# Tuning a nanobody against a SprT-like protein

The target is a SprT-like domain-containing protein from Nostocales cyanobacteria, possibly just one domain of it.

Target sequence: MNLKTLQQSCQKWQQILKLMDWDVSVKVVSSEEIDDAEGLVTWDLGKKVADIKIAKPEEYSTDAMRPHNIEHTLVHELLHLHFAPFNVKAGLKATSQEQAINAIAEALVNLKKQR

The site lies mostly on strands, within target residues D23 to K27, L40 to D44 and V49 to K53. It also takes in helical E32 to I34 and the loop residues D35, L45 and K47.

The binder is a 126-residue nanobody, and the first running best is this starting sequence: DVQLVESGGGLVQAGGSLRVSCAASGRTSSINVYGWFRQAPGKEREFVAAIIGISDRPYYADSVKGRFTISRDSAKNTVYLQMNSLKPEDTAVYYCAALAAHSMYDLDDPEYYDYWGQGTQVTVSS

Modelled complex:
Amino acid sequence: MNLKTLQQSCQKWQQILKLMDWDVSVKVVSSEEIDDAEGLVTWDLGKKVADIKIAKPEEYSTDAMRPHNIEHTLVHELLHLHFAPFNVKAGLKATSQEQAINAIAEALVNLKKQR
Amino acid sequence: DVQLVESGGGLVQAGGSLRVSCAASGRTSSINVYGWFRQAPGKEREFVAAIIGISDRPYYADSVKGRFTISRDSAKNTVYLQMNSLKPEDTAVYYCAALAAHSMYDLDDPEYYDYWGQGTQVTVSS
Repeated sequence: MNLKTLQQSCQKWQQILKLMDWDVSVKVVSSEEIDDAEGLVTWDLGKKVADIKIAKPEEYSTDAMRPHNIEHTLVHELLHLHFAPFNVKAGLKATSQEQAINAIAEALVNLKKQR
Repeated sequence: DVQLVESGGGLVQAGGSLRVSCAASGRTSSINVYGWFRQAPGKEREFVAAIIGISDRPYYADSVKGRFTISRDSAKNTVYLQMNSLKPEDTAVYYCAALAAHSMYDLDDPEYYDYWGQGTQVTVSS
């Protein structure tokens, strides 16, 4: 997925997720830049500005139980913006939030594919 | 580790223009936001402008909107602040700052910025 297509996909998912009040930028980066994570989002909640970095697909293992999917990662990072006001940083709450976001992102992406 | 070096400050008459530059070196790929702050004698450091490193989208303090332009040359790892229609109240030391990725940040708040330059003096005479 090239940069222009990724930015267009981001805008479409912002509409679906009701996040059009956020100013979101997205870029593909080396996984080294984000400490070998699949994606990273940072935000300014007051100004509703966010930046999403997604690791290059070729830098992921394809042997995982769930194959890497740029669109899934994008939706996952966007969903964090809905949870941003709760300010969950660590512990069981943070782990539970991450698991919920991942499950919701997977469900939404799969439903979109069926349409 | 990131190092920031400002240049281009000086003396200019009111109504004039000046461009200050900030050269970034080190692990600049980790930088999320570049910002300009300024501090006049006896006052607190105030936000001037910021640019998002991933998108080059600019943000400005109300006091400088329409007069100042922030831009970036990613090939040179350099951030610019073009200052037009300068007023005596723009006199200050101008600081370049950089913010690495954090889950949450505030563009206006200097406490969120991880790296700072030494500053460059801008003096606007009447």

Numbering is sequential along each chain and follows no antibody scheme. All replacements are in the binder. The structures, and the effect of each sequence change, are inferred by computation rather than measured.

## Design 1

Q: Binder S29 rests on target E33, while S103 and Y105 pair with the backbone of target W43, and Y105 also packs against T42 to D44. Do S29->R, S103->Y and Y105->S give better predicted affinity than the running best?

A: No, poorer predicted affinity, and no reliable pose emerges. Losing the tyrosine ring may matter, but the three replacements cannot be separated.

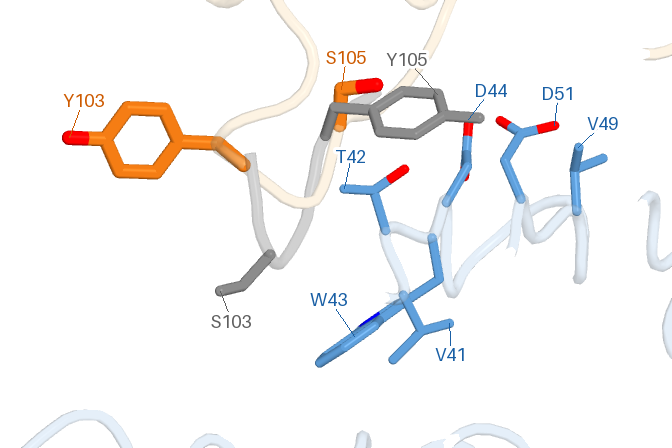
Y105->S and S103->Y overlaid on the earlier pose near target T42, W43 and D44, with old side chains gray, new ones orange and target residues blue. Each close-up shows one of several predicted models, with close polar atoms joined by dashes; the text goes by what most predictions agree on, which may be fewer bonds.

## Design 2

Q: Binder I52 grazes target V49 and D51, and Y105 covers target T42 to D44. True or false: I52->H with Y105->T would cost some predicted binding.

A: True, predicted binding is lost, and the binder's placement becomes uncertain. Threonine probably covers too little of the strand, though the histidine may contribute.

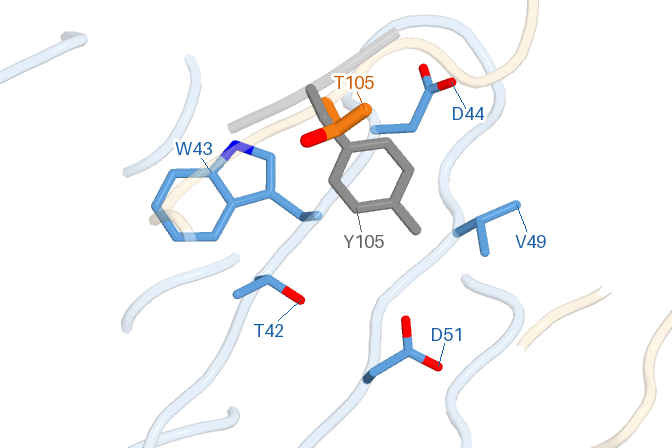
Y105->T overlaid on the earlier pose beside target T42, W43 and D44.

## Design 3

Q: Binder S29 touches target E33, and I54 lies across target S25, V26, K27 and D51. True or false: the S29->K, I54->H variant would outperform the running best in predicted binding.

A: False, it is expected to underperform, with no dependable docking. A polar ring may fit this strand surface less well than isoleucine, but the lysine could also be responsible.

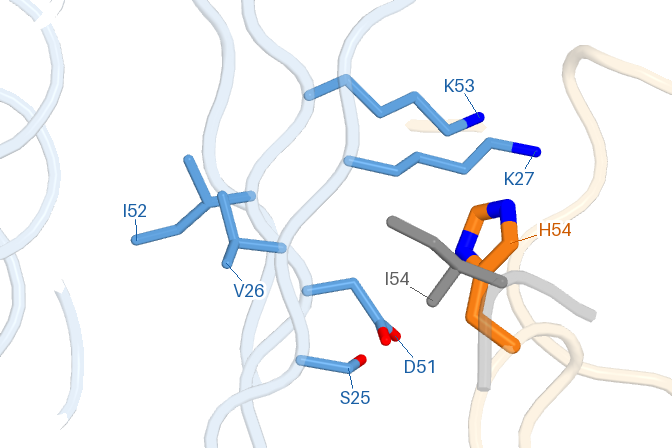
I54->H among target S25, V26, K27 and D51.

## Design 4

Q: Binder N32 hydrogen-bonds to target T42 and D51, and S103 sits against target W43. Do N32->Q and S103->L improve predicted affinity?

A: No, predicted affinity is poorer and the pose is unresolved. Glutamine may overshoot asparagine's partners, or leucine may crowd the backbone pairing.

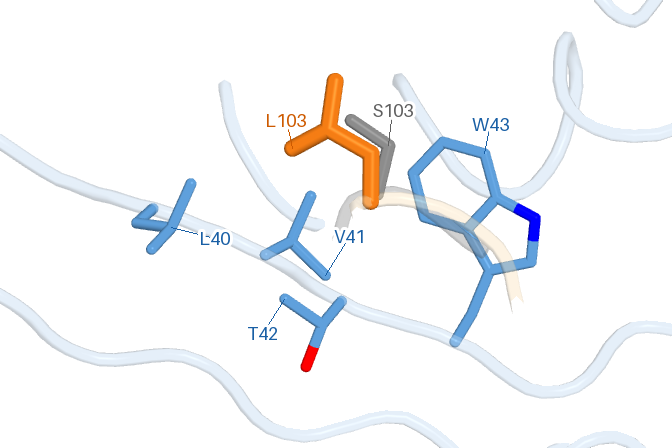
S103->L beside target L40 to W43.

## Design 5

Q: Binder I54 packs against target S25 to K27 and D51. True or false: I54->K alone would cost some predicted binding.

A: True, predicted binding drops, and no trustworthy complex forms. Lysine gives up a branched hydrophobic shape and brings positive charge near target K27, either of which could hurt.

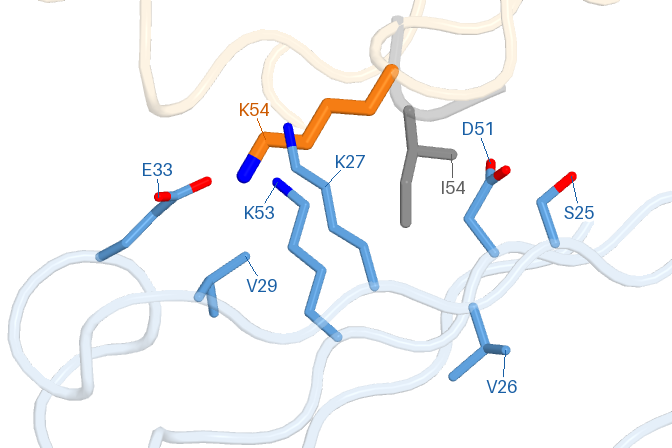
I54->K overlaid on the earlier pose near target S25, K27, D51 and K53.

## Design 6

Q: Binder D106 and D108 form salt bridges with target K47, although D106 also sits near the like-charged target D44. True or false: the D106->T, D108->A variant would outperform the running best in predicted binding.

A: False, it is predicted to underperform, without a settled pose. Removing both acids probably leaves target K47 with no charge partner.

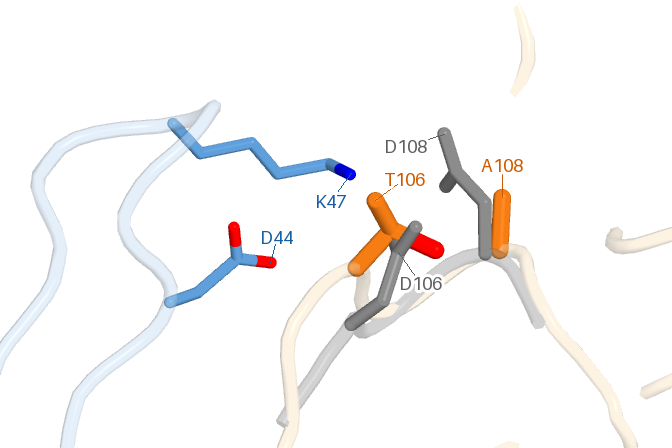
D106->T and D108->A overlaid on the earlier pose near target D44 and K47.

## Design 7

Q: Binder N32 bonds to target T42 and D51, while S103 and Y105 line up along target W43. Do N32->R, S103->M and Y105->V raise predicted affinity?

A: No, computed affinity falls, and the arrangement is unreliable. Two small side chains grow and a large one shrinks, which may spoil the fit in several places.

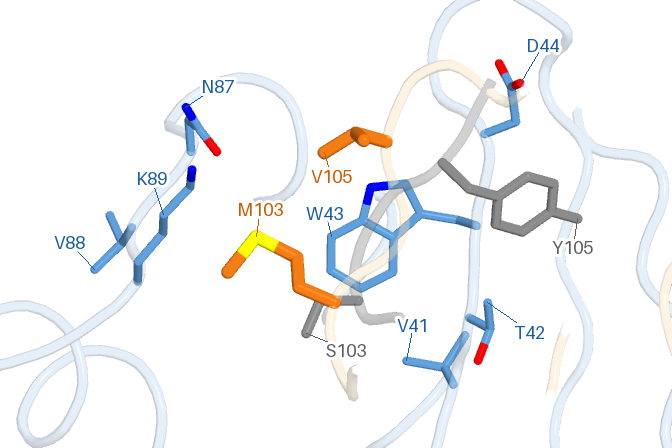
Y105->V and S103->M near target T42, W43 and D44.

## Design 8

Q: Binder I52 lightly contacts target V49 and D51, and I54 rests on target S25 to K27 and D51. True or false: I52->K with I54->N would weaken predicted binding.

A: True, it weakens in the prediction, which finds no convincing pose. Making both CDR2 isoleucines polar plausibly removes useful hydrophobic surface.

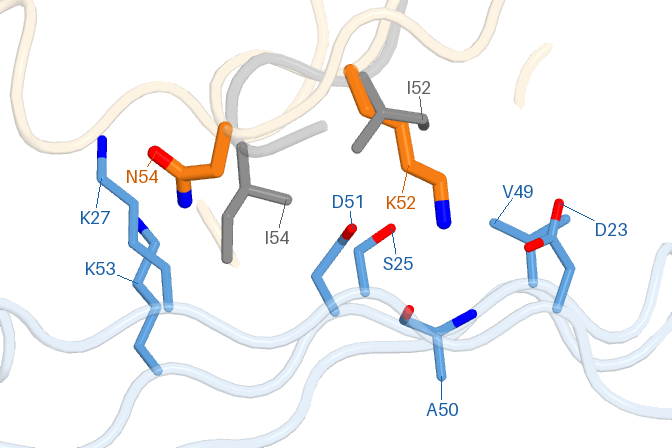
I54->N and I52->K overlaid on the earlier pose near target S25, K27, V49 and D51.

## Design 9

Q: Binder Y59 hydrogen-bonds to target D23 and packs against target V49. True or false: the Y59->F variant would outperform the running best in predicted binding.

A: True, it is predicted to outperform it, and becomes the running best. F59 keeps the V49 contact and gives up the hydrogen bond. The ring seems to be the useful part, though the contacts do not explain why dropping the hydroxyl helps.

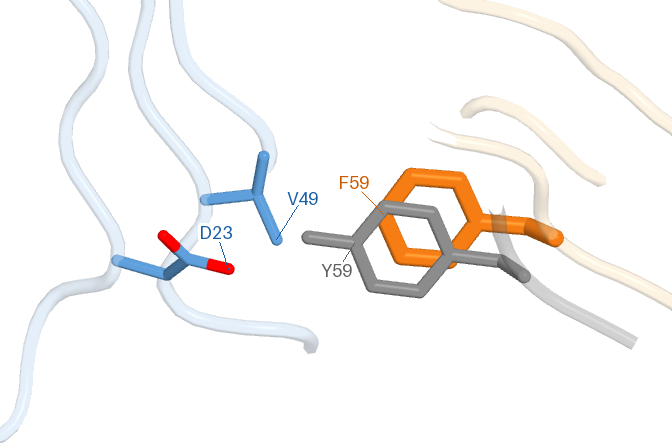
Y59->F beside target D23 and V49.

## Design 10

Q: In the running best, binder R27 forms a salt bridge with target D35. Does R27->N give better predicted affinity?

A: No, predicted affinity is far poorer, and the binder has no clear placement. Short, neutral asparagine cannot replace the charge pair, which likely anchors CDR1.

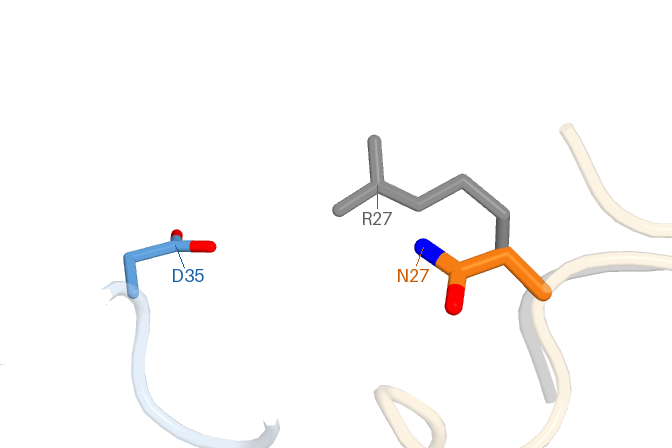
R27->N overlaid on the earlier pose near target D35.

## Design 11

Q: Binder Y105 packs along target T42 to D44 and pairs with the W43 backbone. True or false: Y105->W would cost some predicted binding.

A: True, much predicted binding is lost, along with any reliable pose. Tryptophan is aromatic too, so the position probably needs something closer to tyrosine's particular size and shape.

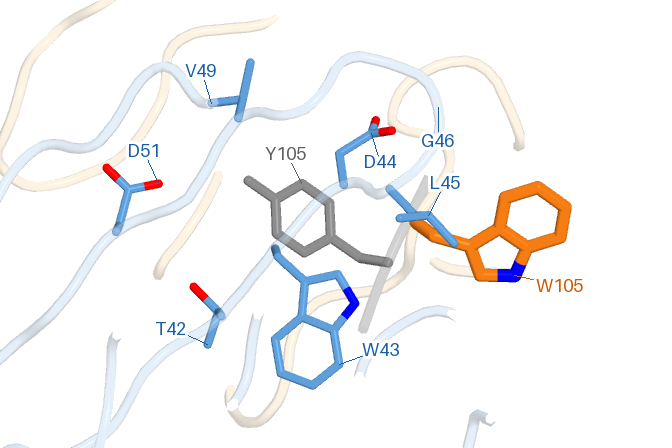
Y105->W overlaid on the earlier pose beside target T42, W43 and D44.

## Design 12

Q: Binder A101 just brushes target L40 and T42, and M104 packs against target W43 and N87. True or false: the A101->Q, M104->G variant would outperform the running best in predicted binding.

A: True, by a large predicted margin, and both replacements carry forward. Q101 hydrogen-bonds to target K53 and the E33 backbone and leans on L40. G104 hardly reaches W43, while binder I54 picks up contact with target V26. Glutamine's reach is an appealing explanation, but glycine's flexibility may help too, and neither is tested alone.

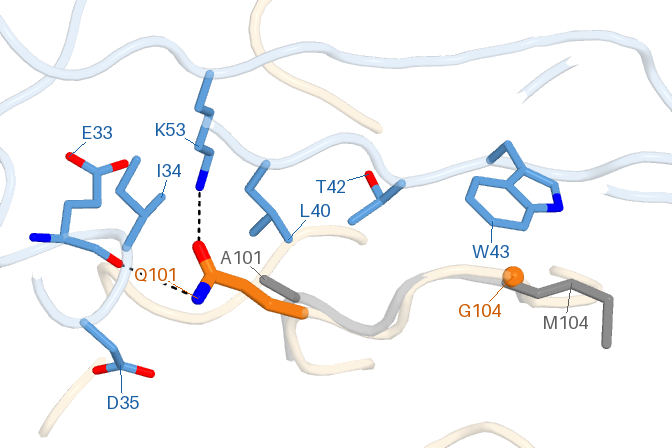
A101->Q and M104->G with target E33, L40, W43 and K53.

## Design 13

Q: Binder N32 now hydrogen-bonds to target T42 and K53, and Y105 still covers target T42 to D44. Do N32->T and Y105->I improve predicted affinity?

A: No, modelled affinity is far poorer and the docking is in doubt. Threonine may fall short of the amide's partners, and isoleucine lacks a flat ring. Either could account for the loss.

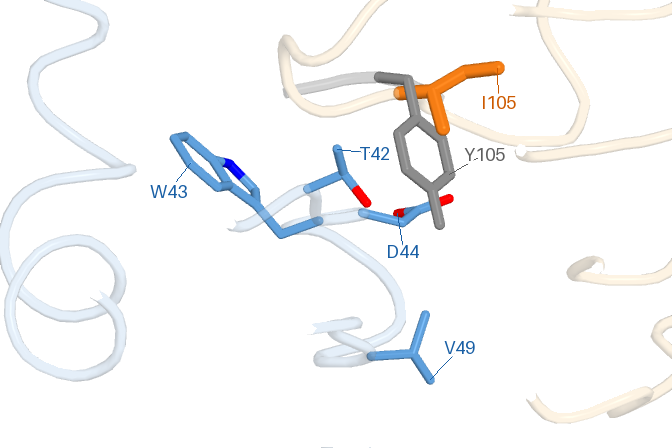
Y105->I overlaid on the earlier pose beside target T42, W43 and D44.

## Design 14

Q: Binder L107 makes a backbone hydrogen bond to target D44 and packs against target K47. True or false: L107->I would cost some predicted binding.

A: True, the predicted loss is large. Yet I107 keeps the same contacts, so they do not explain the result.

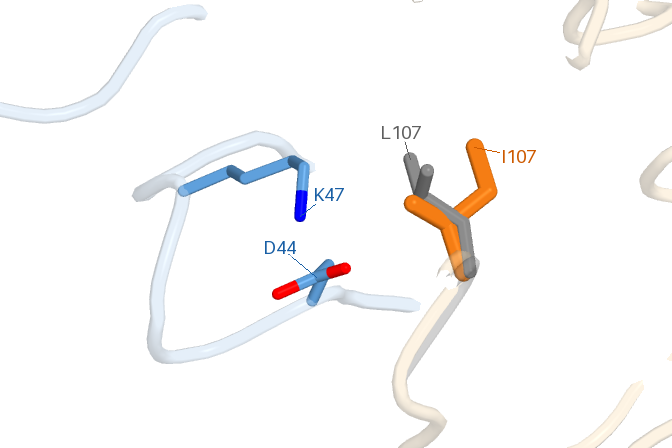
L107->I beside target D44 and K47.

## Design 15

Q: Binder G53 has no consistent contact with the target. True or false: the G53->A variant would outperform the running best in predicted binding.

A: False, it is expected to underperform by a wide margin. A53 makes no lasting contact either, but neighboring I54 loses its packing on target S25. Glycine may permit a backbone shape that positions I54.

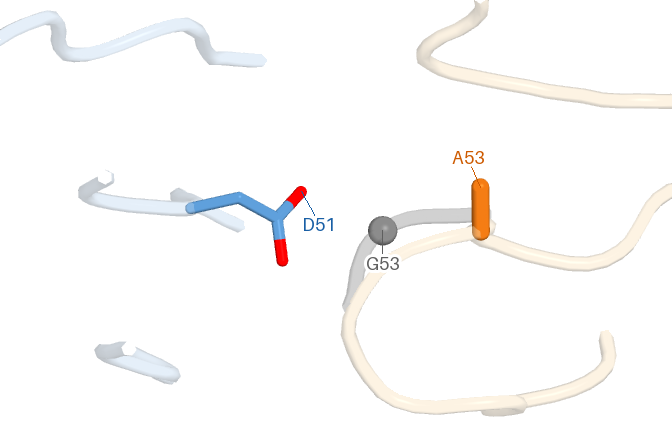
G53->A near target D51.

## Design 16

Q: Binder S103 pairs with target W43, D106 lies near the like-charged target D44, and L107 contacts target D44 and K47. Do S103->P, D106->E and L107->I give better predicted affinity?

A: Yes, better predicted affinity, making this the running best. P103 keeps the packing and backbone bond with W43, E106 only skims D44, and I107 keeps leucine's contacts. Binder S29 leaves target E33. Proline may stiffen CDR3, and glutamate may ease repulsion. Since L107->I alone is predicted to hurt badly, its effect apparently depends on its neighbors.

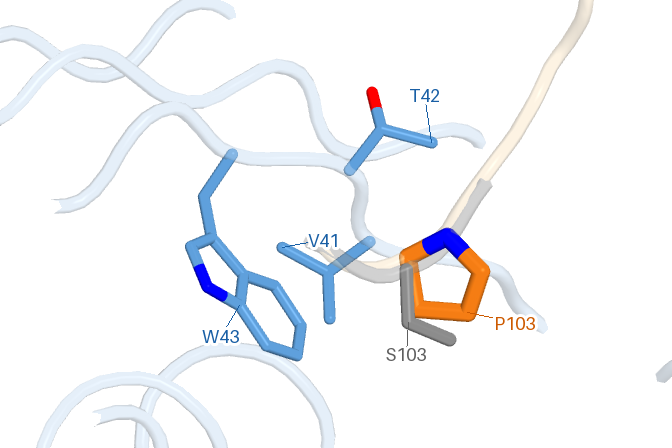
S103->P beside target V41, T42 and W43.

## Design 17

Q: Binder I52 now packs against target V49, I54 covers target S25 to K27 and D51, and H102 grazes target T42 and W43. True or false: I52->S, I54->L and H102->R would cost some predicted binding.

A: True, predicted binding is lost. S52 trades V49 packing for a hydrogen bond to D51. L54 leaves V26, reaches K53 and gains a backbone bond to K27, while R102 remains peripheral. The new bonds may not repay the lost packing, though no replacement is isolated.

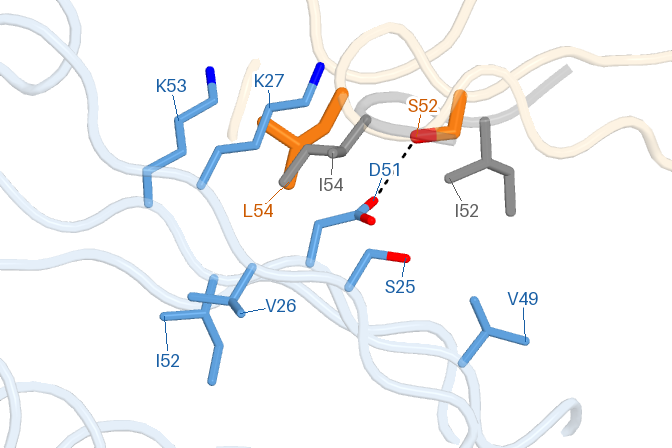
I54->L and I52->S near target V26, K27, V49, D51 and K53.

## Design 18

Q: Binder F59 rests on target K47 and V49, and Y105 on target T42 to D44. True or false: the F59->N, Y105->W variant would outperform the running best in predicted binding.

A: False, it is predicted to fall far behind, with no credible pose. Y105->W already hurts on its own, so the added cost of removing the ring at 59 is unknown.

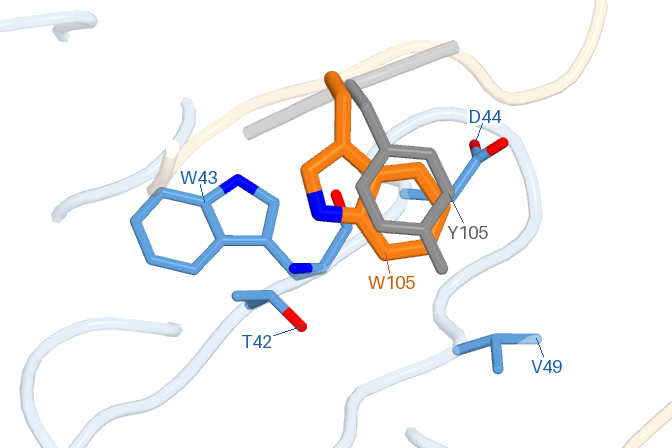
Y105->W beside target T42, W43, D44 and V49.

## The best design

Design 16 is the best overall, carrying Y59->F, A101->Q, S103->P, M104->G, D106->E and L107->I. Its predicted binding is far better than the start's, although confidence in the modelled interface is only moderate.

Final sequence: DVQLVESGGGLVQAGGSLRVSCAASGRTSSINVYGWFRQAPGKEREFVAAIIGISDRPFYADSVKGRFTISRDSAKNTVYLQMNSLKPEDTAVYYCAALAQHPGYEIDDPEYYDYWGQGTQVTVSS

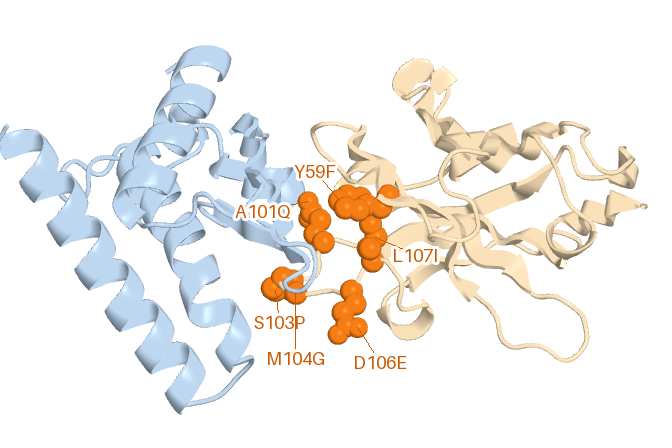
The final complex, with the target pale blue, the binder pale orange and side chains that differ from the start as orange spheres.

## What this target wants

The predictions favor a CDR3 that pairs with the backbone of target W43 through binder positions 103 and 105. Tyrosine is preferred at 105, where every design with a substitute fares worse. The favored loop also has a long, polar Q101 reaching target E33 and K53, with G104, and combines P103, E106 and I107. These gains come only in groups.

In CDR2, the predictions favor hydrophobic packing: binder I54 across target S25 to K27, with I52 and F59 on target V49, and glycine kept at 53. Around these sit complementary charges, with binder R27 facing target D35, R57 facing D23 (a pairing left untested) and D108 facing K47. The short amide of binder N32 bonds to target T42.

The predictions argue against lysine at binder 54, tryptophan at 105, asparagine at 27, alanine at 53, removing both acids near target K47, and making L107->I on its own.